Side-chain requirements for an antibody Fv against nucleoid-associated protein KVU_0418

The site on nucleoid-associated protein KVU_0418 poses a mixed chemical problem. A cluster of glutamate and aspartate side chains lies beside small hydrophobic patches and a loop with exposed backbone groups. A binder has to cover the nonpolar surface while offering partners to the charged and polar groups that it shields from water. All structures and outcomes described here are computational predictions, and none has been tested experimentally.

Target sequence: MFKGMGGLGDMAKMMKTAQDMQEKMQRLQEDLENTVVEGQSGAGLVRVSVTAKGEIRALSIDPSILVASEKEVVEDLILAAIRDGQSRAAERSAQETRRMADGLGLPPDFKLPF

Starting Fv: VH: QVQLQQPGSELVRPGASVKLSCKASGYNLIDQREHWVKQRPGQGLEWIGNIYPRRDKINYNEKFKRKATLTVDTSSNTAYMELSSLTSEDSAVYFCTVFAGLYWGQGTSVTVSS VL: DVVMTQTPLSLPVSLGDQASISCRSSQSLVDSGGNNYLHWYLQKPGQSPKLLIYKASNRYSGVPDRFSGSGSGTDFTLKISRVEAEDLGVYFCSQNLSTPITFGGGTKLEIK

Co-folded model of the target and the binder:
């Protein structure tokens, strides 16, 4: 019985697509862990490095604003820089994930398993 | 780039009030402690006070507590200082400054004249 | 209030001279961490103050290395090793360890 071309051919295509997606997902996760974006606040006087996975790697504060009377301002600027960095990291992660999905021919609203 | 824009001069009558503006660009005013400083010729510099909008904190030099009122308008990114009951001793240049004295406005020359 | 006393009030120089300005505070400006909360500004005619030295001895970014700050506690010095025309103006020290923030009376650096 030669089934129409939908039988074994379709199954093999689905399995190759799943294997390709799994390989690209592993590479995406590795790439995201090694991709760094910079969050900023205080006109760049406070900077934070964040991976595209959301891991905070570094904090830099201009020493001229590190005075006791500015303690509350510096604390708030650190939080603002972290929020900015995490937002940029999420944006970069979404961008890279979409690029991978497009390369696999997946629909725009397909949710990738992470 | 951080900039603080102040009007160049104000001519006012004794006994009146004046409201001096300091328009910020390059940063969000809510995230900074804005300071005001008075400079009279031959009298040097005097700190008037500061305002930190994010935490709703205002501090005044005791000398200026009854002279100056600090406010902000976060929607226009502008800080204000109102000087009341003006006398000739209030004739001075008034600066706004931020980031622990790193950036300064160009100052407003207030002249109190009958 | 912390009183800041600056000397001299006027400092006439020739271009290329070394200049030295003293600032004394009525109270120690050192915090428990060893930081001196003493800062130096230059104000050129018709301009706003510009930060030169923060925390006694640290040159701010872009400040020429002919400027150096020294001192600790209550006695501080600003030195200019070779005065240039762009260095002319009024220098003042400032403390921000305690409120109110206070300033020295200024030193006018001018050509004699």
């Amino acid at each position: 019985m030669f089934k129409g071309m939908g039988g074994l051919g379709d199954m093999a295509k689905m399995m190759k697509t799943a294997q390709d997606m799994q390989e690209k997902m592993q590479r995406l996760q590795e790439d995201l862990e090694n991709t760094v974006v910079e969050g900023q606040s205080g006109a760049g006087l406070v900077r934070v490095s964040v991976t595209a996975k959301g891991e905070i790697r570094a904090l830099s504060i201009d020493p001229s604003i590190l005075v006791a009377s500015e303690k509350e301002v510096v604390e708030d600027l650190i939080l603002a820089a972290i929020r900015d960095g995490q937002s940029r990291a999420a944006e970069r992660s979404a961008q890279e994930t979409r690029r991978m999905a497009d390369g696999l021919g997946l629909p725009p609203d397909f949710k990738l398993p992470f | 780039q951080v900039q603080l824009q102040q009007p160049g001069s104000e001519l006012v009558r004794p006994g009146a009030s004046v409201k001096l503006s300091c328009k910020a660009s390059g940063y969000n005013l809510i995230d900074q402690r804005e300071h005001w400083v008075k400079q009279r010729p031959g009298q040097g510099l005097e700190w008037i006070g500061n305002i930190y909008p994010r935490r709703d904190k205002i501090n005044y030099n005791e000398k200026f507590k009854r002279k100056a009122t600090l406010t902000v308008d976060t929607s226009s990114n502008t800080a204000y200082m109102e000087l009341s009951s003006l006398t000739s001793e209030d004739s001075a240049v008034y600066f706004c400054t931020v980031f622990a004295g790193l950036y300064w406005g160009q100052g407003t020359s207030v002249t109190v004249s009958s | 209030d912390v009183v800041m006393t600056q000397t001299p009030l006027s400092l006439p120089v020739s271009l290329g001279d070394q200049a030295s300005i003293s600032c004394r505070s009525s109270q120690s400006l050192v915090d428990s961490g060893g930081n001196n909360y003493l800062h130096w500004y230059l104000q050129k005619p018709g301009q706003s103050p510009k930060l030169l030295i923060y925390k006694a001895s640290n040159r701010y970014s872009g400040v020429p290395d002919r400027f150096s700050g020294s001192g600790s506690g209550t006695d501080f010095t600003l030195k200019i090793s070779r005065v240039e025309a762009e260095d002319l103006g009024v220098y003042f020290c400032s403390q921000n360890l305690s409120t109110p923030i206070t300033f020295g009376g200024g030193t006018k650096l001018e050509i004699k």

Binder residues carry the prefix H: or L: for the heavy or light chain, and target residues have no prefix. Numbering runs sequentially along each chain and follows no antibody scheme. Each variant is made from, and compared with, the parent sequence, meaning the best design up to that point.

In the starting model, the heavy chain faces the acidic E70, E72, E75 and D76 and reaches a patch around L45, while the light chain lies along the stretch from P63 to A68.

The first variant carries H:R55H. In the parent, this CDR-H2 arginine rests against E72 and forms salt bridges with E72, E75 and D76. The mutation sharply lowers predicted affinity. The variant cannot be placed reliably on the target, so its contacts are unknown. Histidine is shorter and mostly uncharged, and probably cannot serve the carboxylate cluster as arginine does.

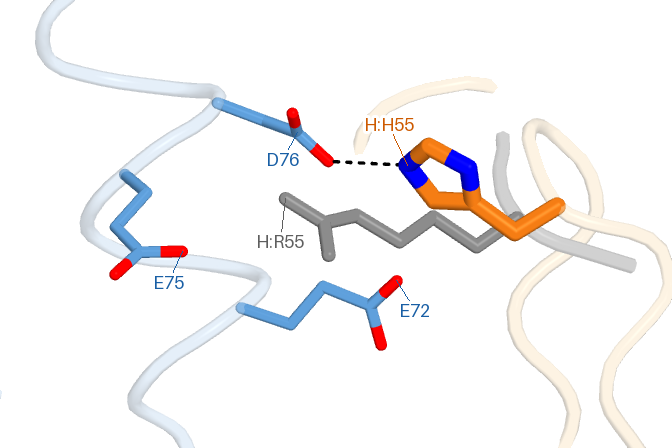
H:R55H beside target E72, E75 and D76, with the old side chain in gray, the new one in orange and target residues in blue. Each close-up shows one of several predicted models, with close polar atoms joined by dashes; some don't hold up in repeat predictions, and the text doesn't count them.

H:D31S/L:Y60R replaces an aspartate that grazes V73 and L77 and a tyrosine that lies against S64. The net result is essentially unaffected predicted binding. H:S31 remains marginal and L:R60 has no persistent contact. H:R33 and L:K55 gain hydrogen bonds to the backbone of S69 and P63, respectively, while H:A100 loses its contact with E70. These small gains and losses may cancel, and the parent sequence is kept.

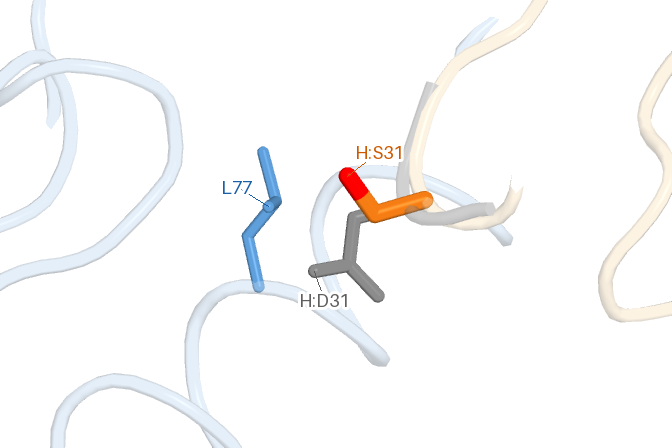
H:D31S shown with target L77.

H:G26Y puts an aromatic ring on a CDR-H1 position that only brushes A43. With this mutation, the complex is expected to be about as stable as before. The tyrosine engages A43 no more than glycine does, and H:F99 loses its own contact with A43. The position seems too peripheral for the ring to help, and the mutation is not retained.

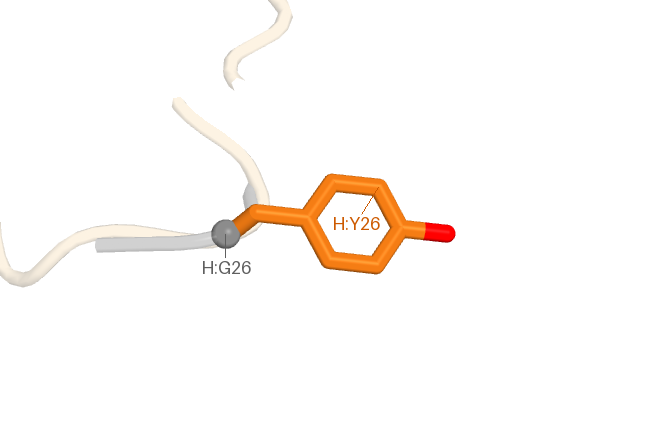
H:G26Y, with no target residue near enough to be drawn.

H:Y27H/H:H35Q changes a tyrosine at the fringe of A43 and a histidine that hydrogen-bonds to E70. In the calculation, the variant performs much like the parent sequence, which stays in place. H:H27 is still marginal, and H:Q35 only skims E70. H:R33 gains a hydrogen bond to the S69 backbone, and H:F99 loses A43. The bond from H:H35 appears dispensable here, perhaps because the new one compensates.

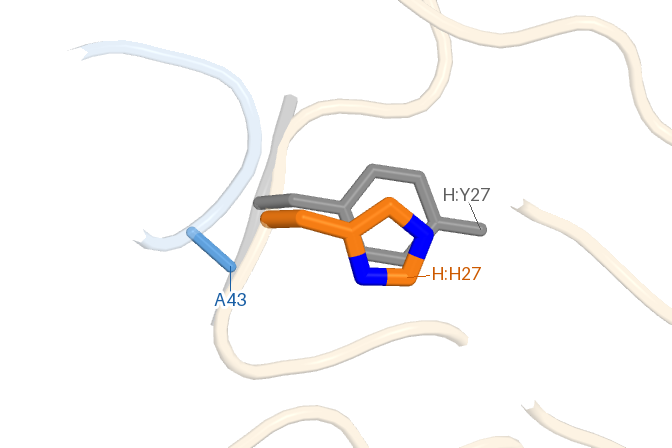
H:Y27H shown with target A43.

H:G26P/H:F99Q alters the glycine near A43 and the CDR-H3 phenylalanine that covers G42, A43, L45 and I65. Following these mutations, the Fv is predicted to bind more weakly. No dependable model of the complex emerges. A polar amide is probably a poor substitute for the ring on this nonpolar patch, although proline could also distort CDR-H1.

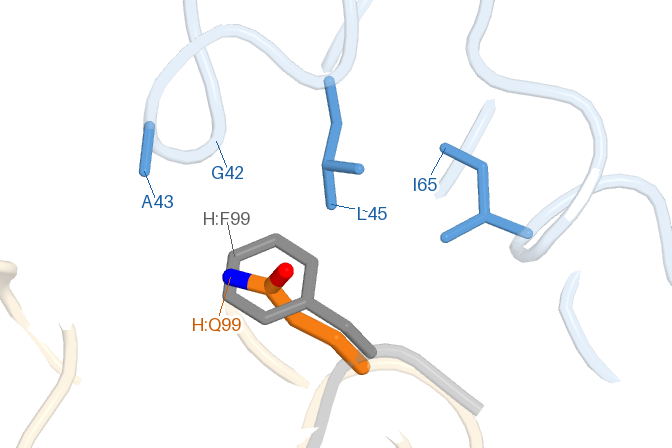
H:F99Q shown with target G42, A43, L45 and I65.

H:R33K exchanges one basic residue for another in CDR-H1, where the arginine lies against E70 and forms salt bridges with E70 and E72. The mutation raises predicted affinity and is carried forward. Lysine keeps the E72 salt bridge, contacts E70 and V73, and hydrogen-bonds to the S69 backbone. L:K55 gains a bond to the P63 backbone, and L:N96 gains contact with V67 and a bond from its own backbone to S69, while L:Y37 loses its bond to the A68 backbone. The smaller cation may let both chains settle more favorably against the target loop.

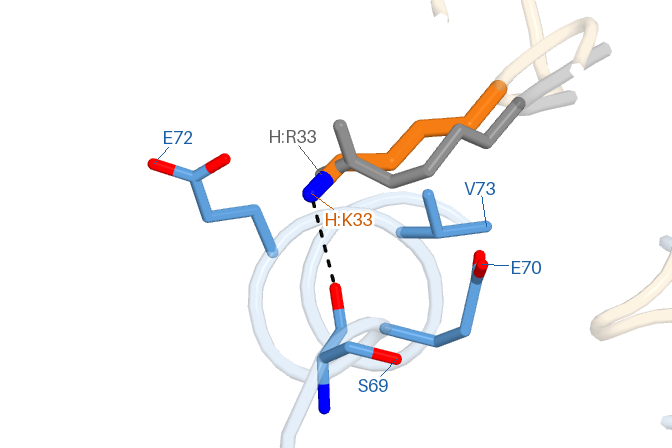
H:R33K shown with target S69, E70, E72 and V73.

H:Q32R/H:Y52N replaces a glutamine at the edge of V73 and L77, and a tyrosine that lies across E72, V73 and D76 and hydrogen-bonds to D76. The net result is much poorer predicted binding. The binding geometry is too uncertain to assign contacts. Asparagine probably lacks the reach and surface of tyrosine, but the added arginine may share the responsibility.

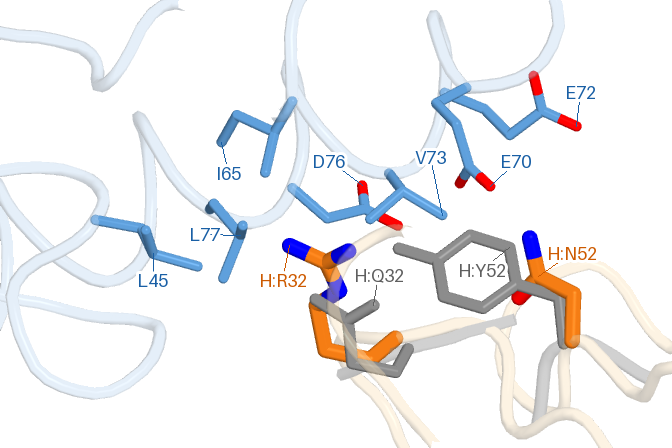
H:Q32R/H:Y52N shown with target L45, I65, E70, E72, V73, D76 and L77.

H:Y52F removes only the hydroxyl through which that tyrosine bonds to D76. With this mutation, the complex is expected to be far less stable. The ring still contacts E72, V73 and D76, but the hydrogen bond is gone, as is the salt bridge from H:K33 to E72. This isolated change suggests that ring packing is insufficient and that the carboxylate of D76 needs a donor here.

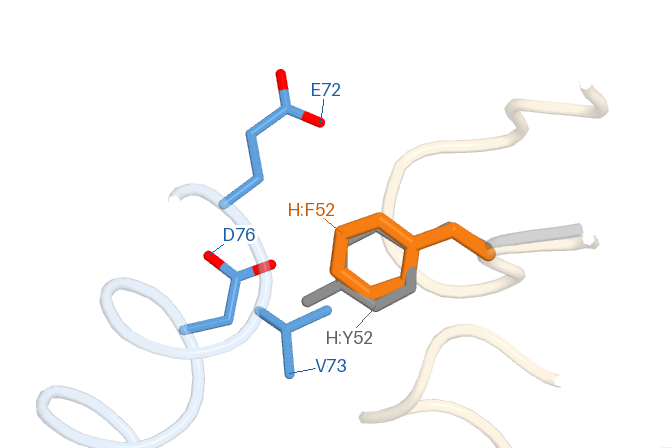
H:Y52F shown with target E72, V73 and D76.

H:D31Y/L:N96D changes the aspartate that grazes V73 and L77, and the CDR-L3 asparagine that contacts V67 and bonds through its backbone to S69. The variant is predicted to outperform the parent sequence and replaces it. H:Y31 lies against D76, L77 and A80. L:D96 contacts V67 and S69 and hydrogen-bonds to the backbone of A68 and S69 and to the S69 side chain, while L:H39 gains contact with V67. Covering the helix with a ring and giving the loop a carboxylate acceptor are both plausible benefits, and their shares cannot be separated.

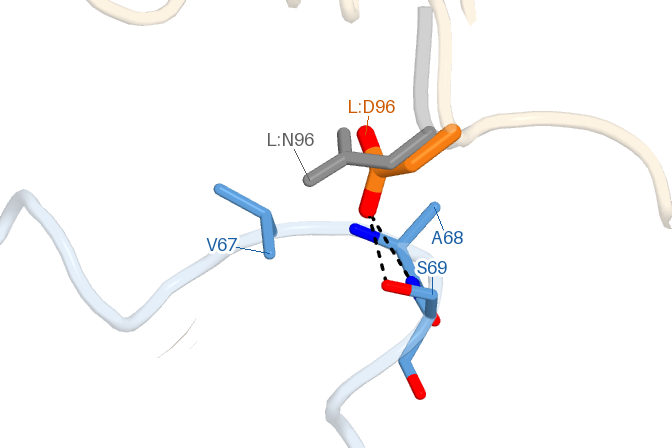
L:N96D shown with target V67, A68 and S69.

H:Y52W/L:Y60E replaces the tyrosine bonded to D76 and the tyrosine resting on S64. Following these mutations, the Fv is predicted to bind more weakly. Tryptophan still covers E72, V73 and D76 but makes no hydrogen bond, and H:Y31 loses its helix contacts, although H:R54 gains a salt bridge to D76. L:E60 sits near the likewise negative D62. Either the disturbed packing or this repulsion could account for the decline.

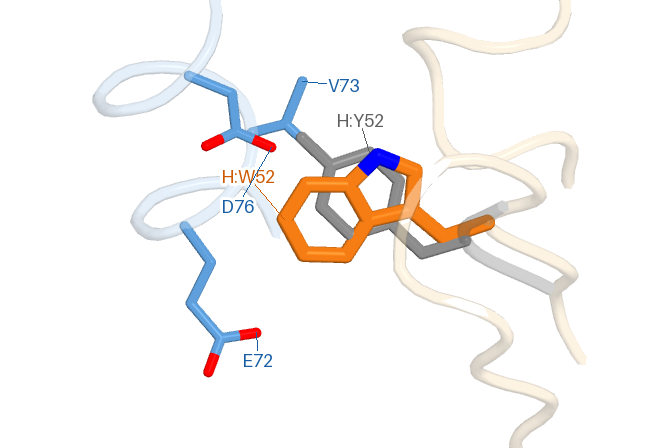
H:Y52W shown with target E72, V73 and D76.

H:A100L/L:Y60N enlarges a CDR-H3 alanine that contacts E70 and again replaces the tyrosine on S64. The pair greatly lowers predicted affinity. Leucine still meets E70, but L:N60 has no lasting contact. The H:H35 bond to E70 and the L:Y37 contact with A68 disappear, H:K33 switches its salt bridge from E72 to E70, and H:Y31 gains a bond to R83. Because an earlier variant tolerates the loss of L:Y60, crowding around E70 by leucine is the likelier cause.

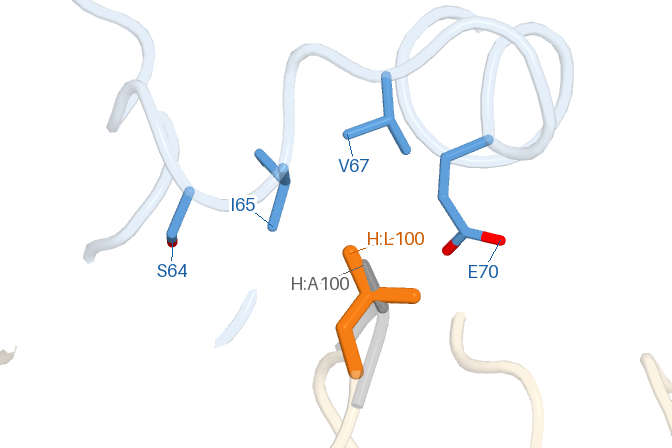
H:A100L shown with target S64, I65, V67 and E70.

H:Y52M/L:K55Y changes the tyrosine bonded to D76 and the CDR-L2 lysine that hydrogen-bonds to the backbone of P63 and L66. The overall effect is far poorer predicted binding. No trustworthy arrangement of the complex is obtained. Methionine cannot donate a bond to D76, and tyrosine is unlikely to bridge backbone carbonyls as lysine does, so both mutations may contribute.

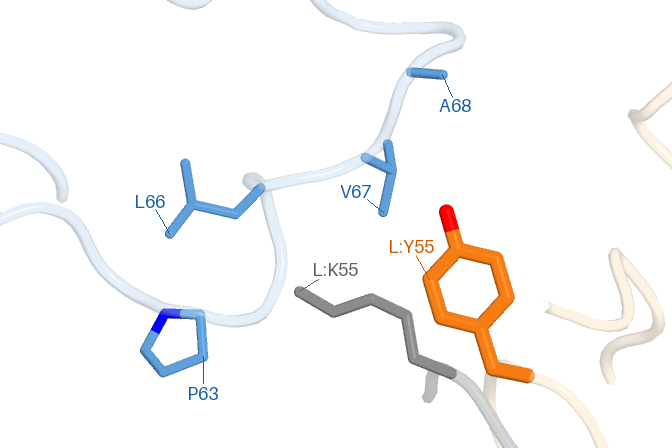
L:K55Y shown with target P63, L66, V67 and A68.

H:L29F/L:Y54H replaces a leucine with no persistent target contact and a framework tyrosine that lies against P63 and S64. With these mutations, the complex is expected to be more stable, and the variant becomes the parent sequence. H:F29 also stays off the target, L:H54 keeps the contacts with P63 and S64, and H:L102 now reaches S64. The smaller histidine ring may allow a closer fit, although phenylalanine could act indirectly by shaping CDR-H1.

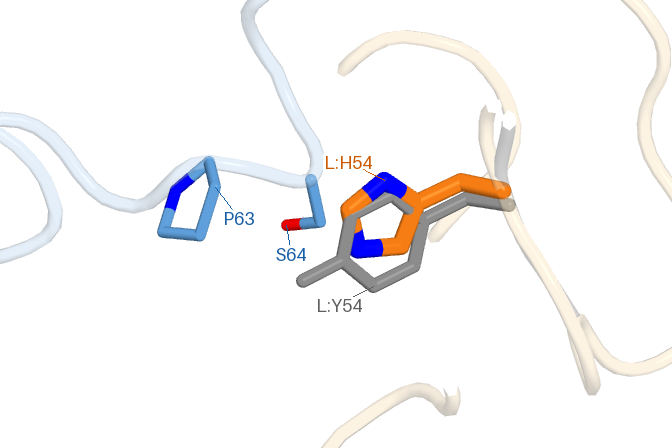
L:Y54H shown with target P63 and S64.

H:G101L/L:H54Y changes a CDR-H3 glycine that makes no lasting target contact and returns the histidine on P63 and S64 to tyrosine. The variant is predicted to underperform the parent sequence by a wide margin. L:Y54 keeps those contacts, and H:L101 adds none. H:L102 loses S64, L:Y37 loses A68 and L:H39 loses V67, while L:K55 gains packing against L66. Leucine may disturb a loop shape that needs glycine, on top of any cost of the reversion.

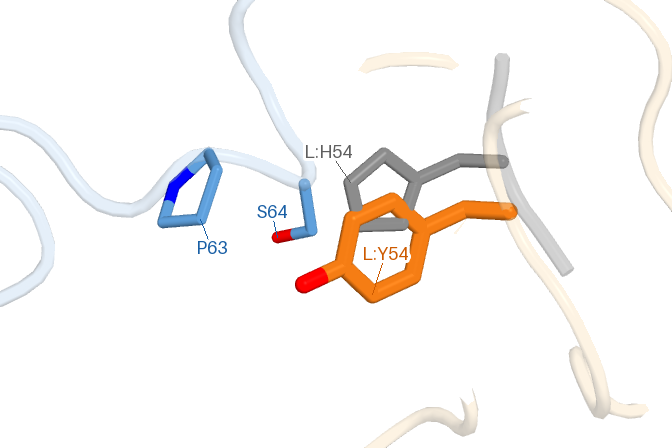
L:H54Y shown with target P63 and S64.

L:H39M/L:H54Y combines the same reversion with replacement of the CDR-L1 histidine that contacts V67. Following these mutations, modelled binding is weaker. Methionine hardly reaches V67, and the H:K57 salt bridge to E72 is lost, along with the contacts of H:L102 with S64 and L:Y37 with A68. Gains at L:K55 and L:D96 apparently do not compensate. The flexible methionine may support the target loop less well than a ring.

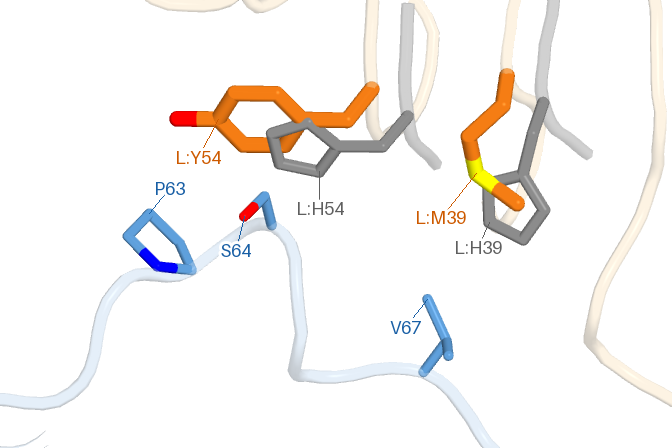
L:H39M/L:H54Y shown with target P63, S64 and V67.

L:H54Y/L:S98Q pairs the reversion beside P63 and S64 with mutation of a CDR-L3 serine that has no stable target contact. The net result is poorer predicted binding. Glutamine does not engage the target either. L:D96 loses its bonds to the backbone of A68 and S69, and L:H39 loses V67, although L:K55 gains packing against L66. A shift in CDR-L3 could explain the lost bonds, but neither mutation is isolated.

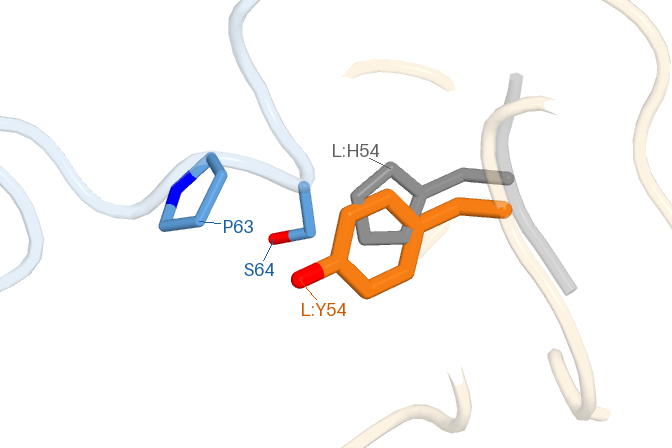
L:H54Y beside target P63 and S64.

L:V30L/L:H54Y changes a CDR-L1 valine with no regular target contact, together with the histidine on P63 and S64. In the calculation, the variant underperforms the parent sequence. L:L30 stays off the target, L:H39 again loses V67, and L:D96 loses its bond to the A68 backbone. Every variant that restores L:Y54 fares worse, which points to a preference for histidine. Each carries a second mutation, however, and the direct contacts, shared by both rings, do not explain the difference.

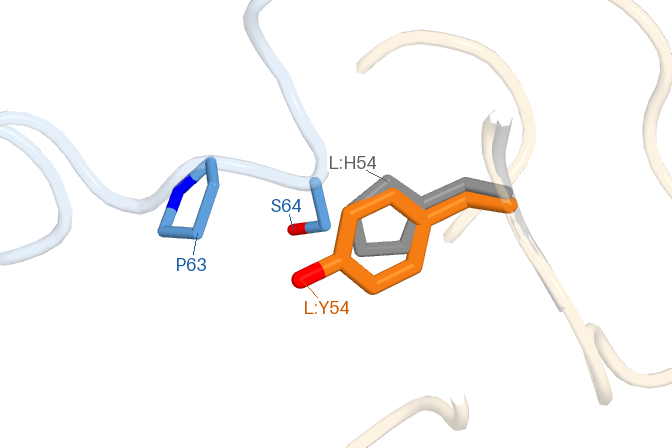
L:H54Y with neighboring target residues P63 and S64.

H:Y31M/H:A100D replaces the tyrosine that covers D76, L77 and A80 and the alanine against E70. The pair sharply lowers predicted affinity. Methionine retains D76 and L77 but not A80, and H:F99 loses A43. H:D100 contacts V67 and E70, bringing its negative charge close to that of E70. This repulsion is a likely cause, and reduced coverage of the helix may add to it.

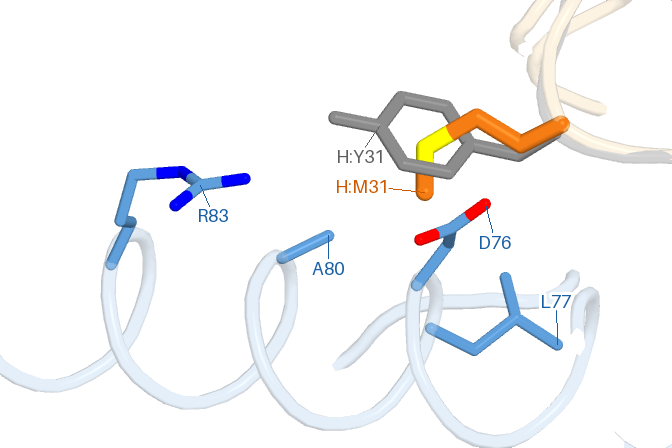
H:Y31M shown with target D76, L77, A80 and R83.

The best design overall carries H:L29F/H:D31Y/H:R33K/L:Y54H/L:N96D. Its predicted binding is far better than that of the starting Fv, and its interface is modelled with moderate confidence.

Final Fv: VH: QVQLQQPGSELVRPGASVKLSCKASGYNFIYQKEHWVKQRPGQGLEWIGNIYPRRDKINYNEKFKRKATLTVDTSSNTAYMELSSLTSEDSAVYFCTVFAGLYWGQGTSVTVSS VL: DVVMTQTPLSLPVSLGDQASISCRSSQSLVDSGGNNYLHWYLQKPGQSPKLLIHKASNRYSGVPDRFSGSGSGTDFTLKISRVEAEDLGVYFCSQDLSTPITFGGGTKLEIK

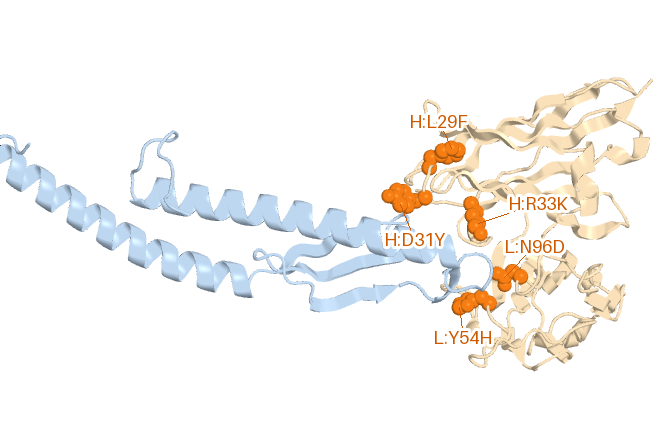
The whole final complex, with the target in pale blue, the binder in pale orange and the side chains that differ from the start as orange spheres.

On the acidic face of this target, the predictions favor cations and hydrogen-bond donors of the right reach. H:R55 spans E72, E75 and D76, while H:K33 and H:K57 pair with E72, and lysine is preferred to arginine at H:33. H:Y52 appears to need its hydroxyl for D76. The preferences at H:33, H:52 and H:55 have the firmest support, because they come from single mutations.

Elsewhere the evidence comes from paired mutations. The predictions favor aromatic rings over the nonpolar surfaces, with H:Y31 on L77 and A80 and H:F99 on the patch around L45 and I65. Along the stretch from P63 to S69, they favor polar partners for the backbone, namely the donor L:K55 and the acceptor L:D96, with the compact rings of L:H39 and L:H54 alongside. A carboxylate can therefore suit this acidic target when it faces backbone amides and a serine hydroxyl.

The predictions disfavor removing the charge at H:55 or the hydroxyl at H:52, adding bulk at H:A100 or H:G101, and placing acidic residues at H:100 or L:60, near E70 and D62. Mutations at the peripheral H:26 and H:27 show no predicted benefit.